Side-chain changes in a minibinder for formylmethanofuran dehydrogenase subunit E

The target is formylmethanofuran dehydrogenase subunit E from Bacillota.

Target sequence: MCMEKTPWEKAIEFHGHVCPGLATGYRVSEIALKHLAELRSPDEELLAIVENDACGVDAVMVMTGCTLGKGNLIYRDRGKQVYTFGSRNANRALRISVNGATLHKPNPEMAELRSKVFGGTATEEEKAKFQLAQGRRVEQILHMPEEEFCKVEQIDFQFPSKARIFPSVQCARCGEYVMEPRSRVRDGEFVCLDCFEDYTRGW

Starting binder sequence: GALTDEEFAEEFLEYFKRNFGLPEDYLREALAVIMESKSEEEFEERMAKVIARNAKYANELAYKLFAAFFVRYRQR

The two are predicted to dock like this:
């Protein structure tokens, strides 16, 4: 019989393995939920803005229930370990930025080990050393005091309204259906952005 | 309170036998490194050699949990 999994175990299961990036997203989510419990009713829809697409986003989705498909997880491609949480109709949000110490690269030896492991040239001993170091880093992140791990701010912020439902039109070039606002008109016909961009590149 | 060395060892062995099916001889080698290492650098160097000698039981999650047990042992 499977025992009830912890939130951390659920994040690992969803992501498929353990890494410091996943632990980072878990800690962000844990801290966010703690602070949000003081600021909002649990009945309110929670939204999240993630400014990166790294491993930690999987933990955010599992812990908060904010997902791309539900429209309550918003991705902004900034490459930053910054996360903003709040309710759809609120005019305030919680902004969490992970401190650089958590993001700091290991010494050159660890950078070389990482390169060998991901490049497929690491020995069994080198692979083990890398995984042991990763495990220690995960434990460090999971137990780091909040004020050392991140900065937590309340900011004035308005989340976008819920997305409208638009009809789809068929692309005249490729035959694929695309929602109308994401289509273009060429020679009196609707086309998808891919087919429009290929045409307009000028070569 | 803090666990005695015997209690820690029993918890370690039972955990990895139950959840990973790892052989006791291997786990006792790993346990010795966890309990004897005086620094993170010593732990990583010695444990990596134990793991390499037992490569047919390779399991990245188990390796990360060996490291977790090391951290806990030093904090007990």
């Amino acid at each position: 019989m499977c025992m009830e999994k912890t939130p951390w175990e659920k994040a690992i299961e969803f992501h498929g393995h353990v890494c410091p990036g996943l632990a980072t997203g878990y800690r962000v989510s844990e801290i966010a939920l703690k602070h949000l419990a003081e600021l909002r009713s649990p009945d309110e829809e929670l939204l999240a803005i993630v400014e990166n697409d790294a491993c930690g986003v999987d933990a955010v989705m599992v812990m908060t229930g904010c997902t791309l498909g539900k429209g309550n997880l918003i991705y902004r491609d900034r490459g930053k370990q910054v996360y903003t949480f709040g309710s759809r109709n609120a005019n305030r949000a919680l902004r969490i930025s992970v401190n650089g110490a958590t993001l700091h690269k290991p010494n050159p030896e660890m950078a070389e080990l990482r390169s060998k492991v991901f490049g497929g040239t690491a020995t069994e001993e080198e692979k083990a050393k890398f995984q042991l170091a990763q495990g220690r880093r995960v434990e460090q992140i999971l137990h780091m005091p909040e004020e050392e791990f991140c900065k937590v701010e309340q900011i004035d912020f308005q989340f976008p309204s819920k997305a409208r439902i638009f009809p789809s039109v068929q692309c005249a070039r490729c035959g694929e259906y695309v929602m109308e606002p994401r289509s273009r008109v060429r020679d009196g016909e609707f086309v998808c952005l891919d087919c429009f961009e290929d045409y307009t590149r000028g070569w | 309170g803090a666990l005695t060395d015997e209690e820690f060892a029993e918890e370690f062995l039972e955990y990895f036998k139950r959840n990973f099916g790892l052989p006791e001889d291997y786990l006792r080698e790993a346990l010795a490194v966890i309990m004897e290492s005086k620094s993170e650098e010593e732990f990583e160097e010695r444990m990596a050699k134990v793991i390499a000698r037992n490569a047919k039981y390779a399991n990245e999650l188990a390796y990360k949990l060996f490291a977790a047990f090391f951290v806990r042992y030093r904090q007990r």

All structures and binding effects described here are inferred by computation, not measured.

Round 1. The binder is altered by mutating alanine 58 to leucine, and its predicted grip on the target loosens. Ala58 sits in a loop and makes no lasting contact with the target, yet the leucine variant cannot be placed reliably. The loop may lack room for a larger side chain, but the contacts offer no explanation. The starting design remains the running best.

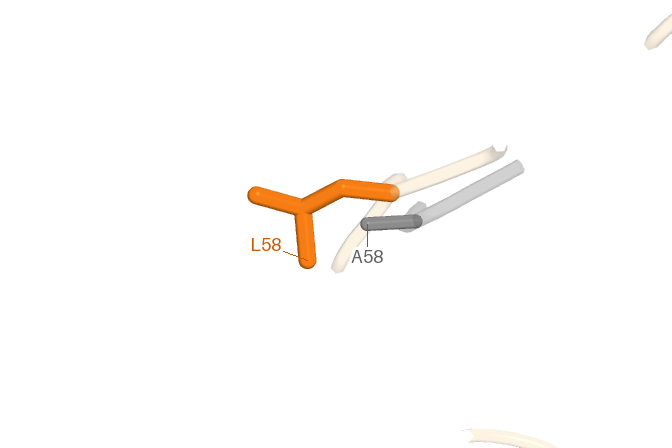
Alanine 58 to leucine, with the old side chain gray and the new one orange; target residues, blue in close-ups, are too distant to appear here. These views use one predicted model apiece and draw its polar contacts as dashes; some don't hold up in repeat predictions, and the text doesn't count them.

Round 2. Per the model, changing tyrosine 63 to valine probably boosts affinity greatly. Tyr63, in the binder's fourth helix, rests against the target's Gln131, while valine reaches both Gln131 and Leu132. Binder Ala55 also gains contact with target Glu124, although the third helix gives up some packing. A compact nonpolar side chain may let the helices fit together better than the bulky ring does. The mutation is carried forward.

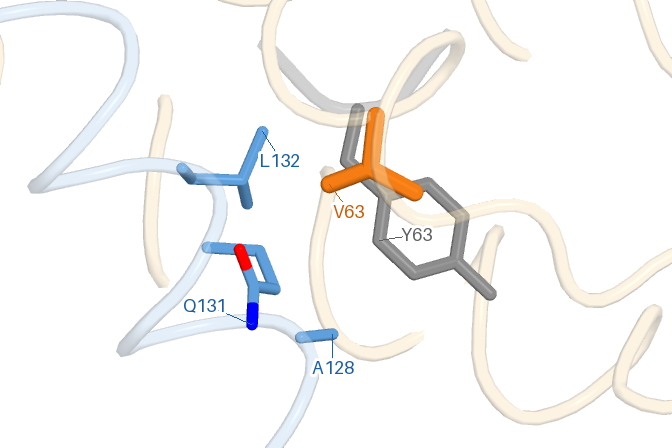
Tyrosine 63 to valine, with target Ala128, Gln131 and Leu132.

Round 3. It would seem that mutating methionine 47 to valine leaves predicted affinity far lower. Either side chain touches target Leu132 from the binder's third helix, but with valine the binder shifts. Its Phe43 leaves Leu132, and its Ala55 and Glu60 lose their contacts too; new hydrogen bonds from binder Asn59 do not compensate. Methionine's length and flexibility probably let it reach Leu132 without displacing its neighbours. Met47 stays.

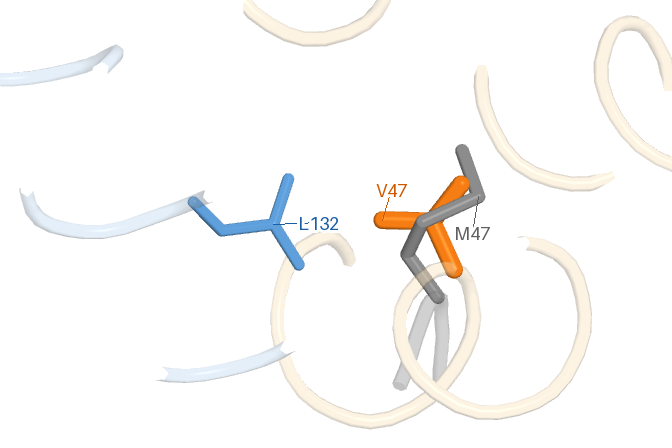
Methionine 47 to valine, beside target Leu132.

Round 4. With alanine 2 changed to proline and alanine 67 to methionine, modelled binding is stronger than for the running best. Position 2 has no stable target contact in either form. In the fourth helix, Met67 meets the same target residues as alanine (Leu132, Gly135 and Arg136) but offers more nonpolar surface. Binder Lys49 gains a salt bridge to target Glu125, while binder Glu40 loses one to Arg136. Fuller packing is a plausible cause, though neither mutation is tested alone. Both are kept.

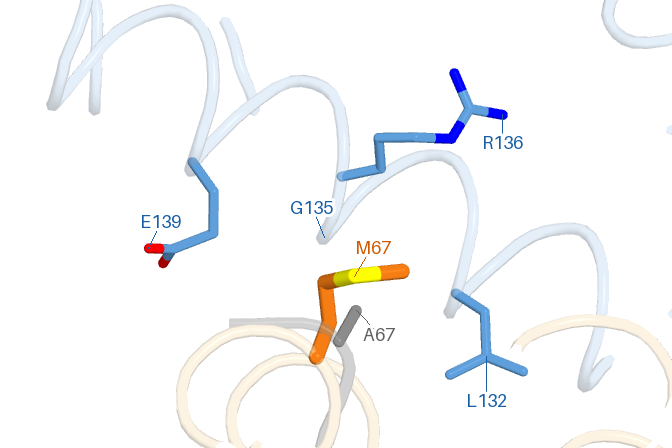
Alanine 67 to methionine, with target Leu132, Gly135, Arg136 and Glu139.

Round 5. The binder's lysine 64 is mutated to isoleucine, and its computed grip is greatly loosened. From the fourth helix, Lys64 hydrogen-bonds to the target's Val18 backbone and to Gln131, and lies against Val18 and Gly135. Isoleucine is shorter, has no side-chain donor and keeps none of these contacts. The binder moves, suggesting that lysine anchors it between a loop and a helix of the target. Lys64 is retained.

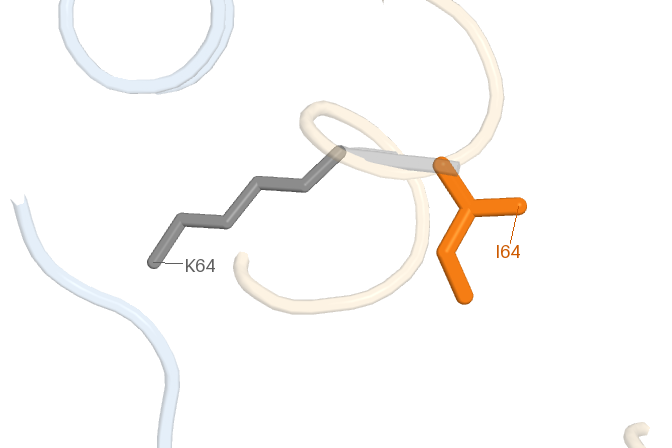
Lysine 64 to isoleucine, with the old binder laid onto the new pose and no target residue near enough to draw.

Round 6. According to the model, changing alanine 55 to serine probably makes little difference to affinity. Both residues lean on target Glu124 from a binder loop, and the added hydroxyl finds no new partner on the target. Either small side chain appears to suit the site, and the running best keeps alanine.

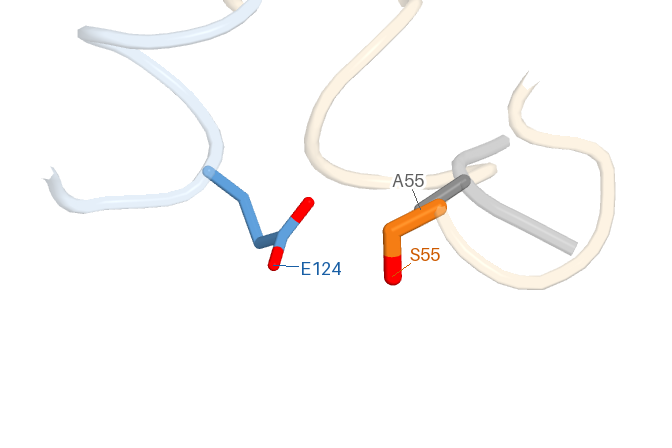
Alanine 55 to serine, beside target Glu124.

Round 7. Mutating tyrosine 15 to phenylalanine and glutamate 60 to arginine appears to leave predicted affinity lower. Tyr15, in the first helix, only grazes target Glu9, and phenylalanine loses that touch. Position 60, in the fourth helix, stays against target Gln131 despite its reversed charge. These small contact changes do not reveal which mutation is responsible, and neither is kept.

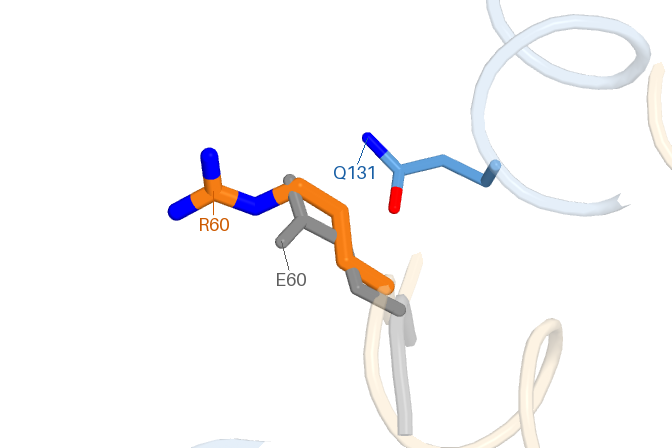
Glutamate 60 to arginine, beside target Gln131.

Round 8. With tyrosine 15 changed to asparagine and alanine 48 to lysine, binding is expected to be weaker than for the running best. Position 15 again loses its faint contact with target Glu9. Ala48, in the third helix, fits against target Ala128 and Lys129, whereas lysine merely skims that surface, and the salt bridges from binder Glu45 and Lys49 disappear. A long, positive side chain may crowd the helices and repel Lys129. However, both this round and the previous one remove Tyr15, so its loss could also matter. The pair is discarded.

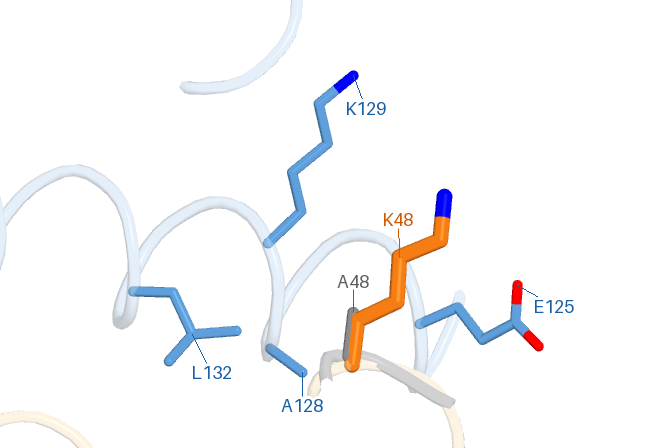
Alanine 48 to lysine, with target Glu125, Ala128, Lys129 and Leu132.

Round 9. The binder is altered by mutating lysine 49 to glutamine, and its predicted grip stays much as it was. The salt bridge from this third-helix position to target Glu125 gives way to a glancing contact. That bridge seems to contribute little, as is common where water competes for charged groups. The running best is unchanged.

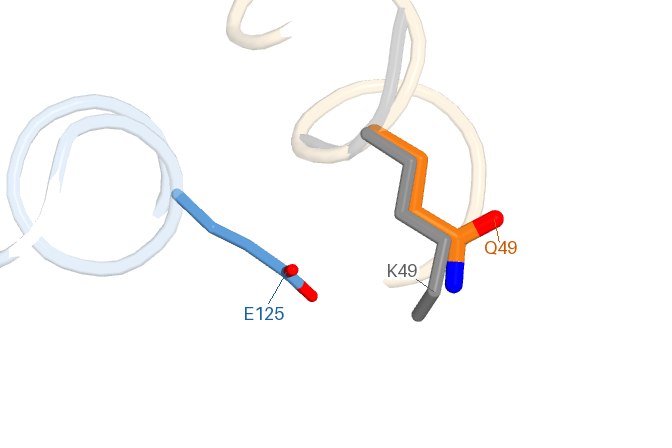
Lysine 49 to glutamine, beside target Glu125.

Round 10. Per the model, changing leucine 61 to asparagine probably raises affinity. Leu61, in the fourth helix, simply rests on target Val18. Asparagine preserves that contact, adds one with His17, and hydrogen-bonds to the backbone of Gly16 and Val18 in the same target loop. Binder Lys64 and Leu65 also gain packing. The amide likely satisfies backbone groups that a hydrocarbon cannot, and the mutation joins the running best.

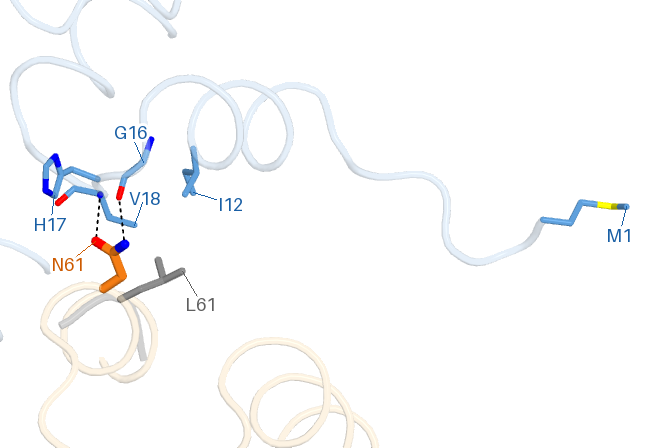
Leucine 61 to asparagine, with target residues including Ile12, Gly16, His17 and Val18.

Round 11. It would seem that mutating methionine 67 to valine leaves computed affinity about where it was. In the running best, Met67 lies against target Gly135 and Arg136; valine lies against Leu132 and Gly135. The site apparently accepts nonpolar side chains of different shapes. Methionine stays.

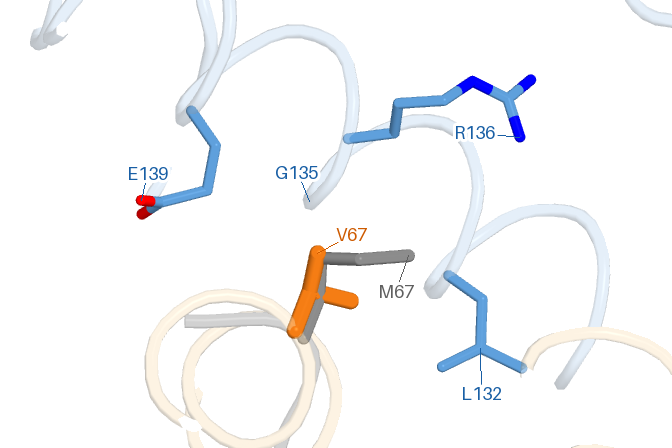
Methionine 67 to valine, with target Leu132, Gly135, Arg136 and Glu139.

Round 12. With arginine 18 changed to proline, predicted binding is about the same as for the running best. Arg18, in the first helix, touches target Met3, and proline does not. That contact appears dispensable, and proline's tendency to disrupt helices brings no evident penalty here. The mutation is not adopted.

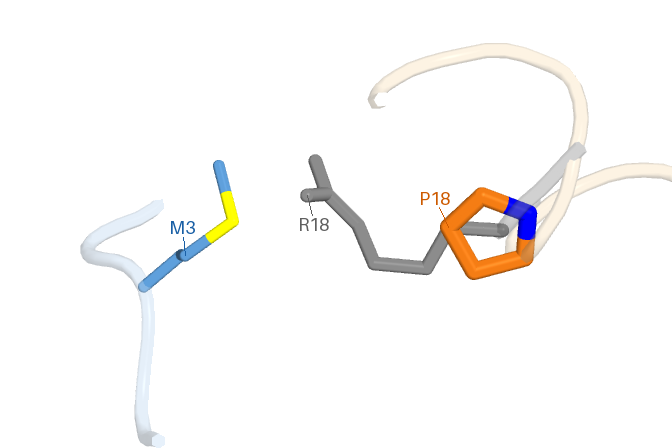
Arginine 18 to proline, with target Met3.

Round 13. The binder's glutamate 40 is mutated to aspartate, and its modelled grip is essentially unchanged. Both residues meet target Arg136 from the third helix, and aspartate adds a salt bridge to it. Binder Glu44 already pairs with that arginine, which may explain why a second bridge adds little. Glu40 remains.

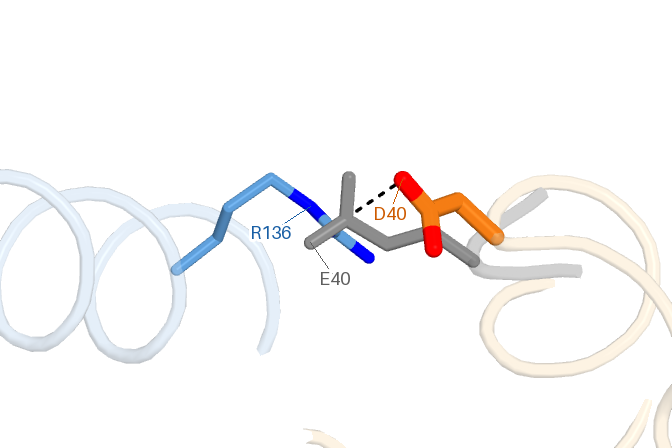
Glutamate 40 to aspartate, beside target Arg136.

Round 14. In the model, changing glutamate 44 to lysine and valine 63 to glutamine probably lowers affinity sharply. In the running best, Glu44 bridges from the third helix to target Arg136, and Val63 sits against target Gln131 and Leu132. The variant has no dependable placement, so its contacts are unknown. Lysine would bring a positive charge toward the arginine, and glutamine a polar group toward the leucine; either or both could be costly. Neither is carried forward.

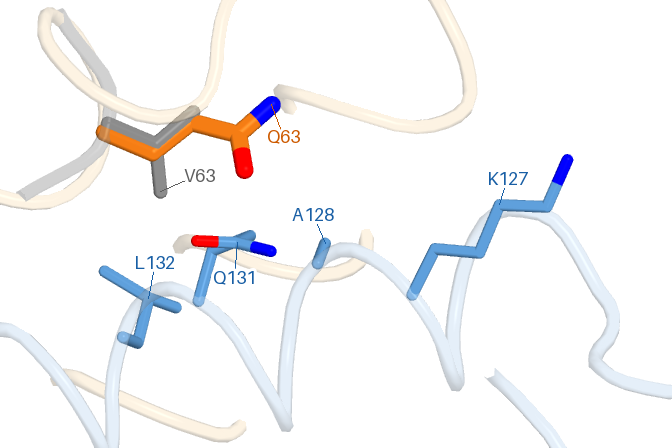
Valine 63 to glutamine, with the variant laid onto the earlier design's pose beside target Lys127, Ala128, Gln131 and Leu132.

Round 15. Mutating lysine 49 to tryptophan and methionine 67 to aspartate seems to leave predicted affinity far lower. Trp49 only brushes target Glu125, forfeiting the salt bridge. Asp67 still meets target Gly135 and Arg136, but binder Lys64 loses its hydrogen bond to target Gln131. Since round 9 gives up the same bridge at little cost, suspicion falls on partly burying a charge at position 67, although tryptophan's bulk cannot be excluded. Both mutations are dropped.

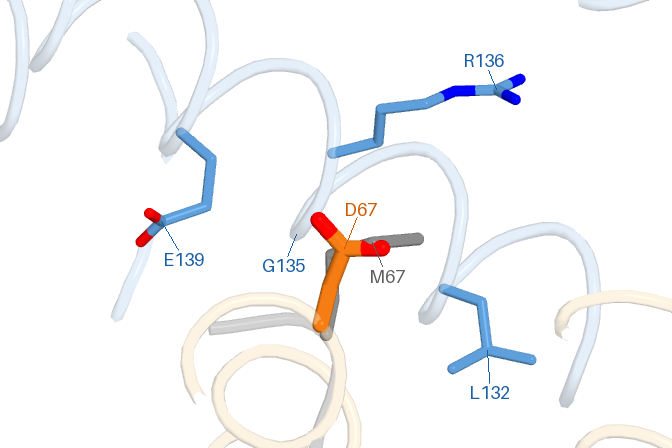
Methionine 67 to aspartate, with target Leu132, Gly135, Arg136 and Glu139.

The best design overall comes from round 10 and is predicted to bind far better than the start. It carries alanine 2 to proline, leucine 61 to asparagine, tyrosine 63 to valine and alanine 67 to methionine.

Final binder sequence: GPLTDEEFAEEFLEYFKRNFGLPEDYLREALAVIMESKSEEEFEERMAKVIARNAKYANENAVKLFMAFFVRYRQR

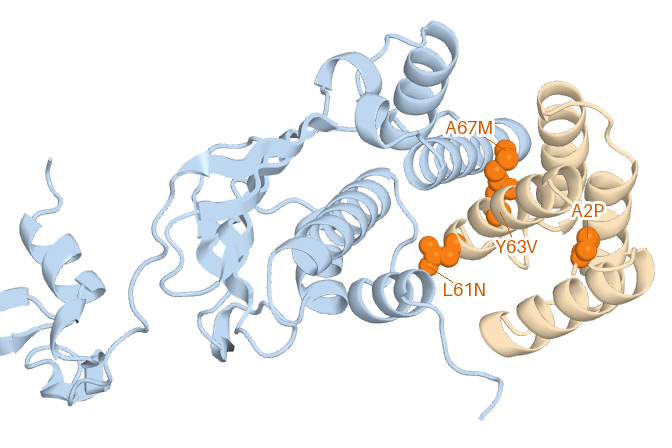
The final complex, with the target pale blue, the binder pale orange and the side chains that differ from the start as orange spheres.

The predictions favor a binder whose third and fourth helices surround the target's Leu132 with nonpolar side chains: Phe43 and Ile51, a long methionine at 47 and a compact valine at 63, with methionine or valine nearby at 67. Toward the target loop from Gly16 to Val18, they favor side chains that hydrogen-bond to its backbone, namely Asn61 and Lys64. Binder positions 18, 40, 49 and 55 tolerate the single mutations tried there.

They disfavor leucine at binder position 58, valine at 47, tyrosine at 63 and isoleucine at 64. Less certainly, because the evidence comes from paired mutations, they favor keeping Tyr15, Glu60, an acidic residue at 44 and a small one at 48, and avoiding tryptophan at 49, glutamine at 63 and a negative charge at 67.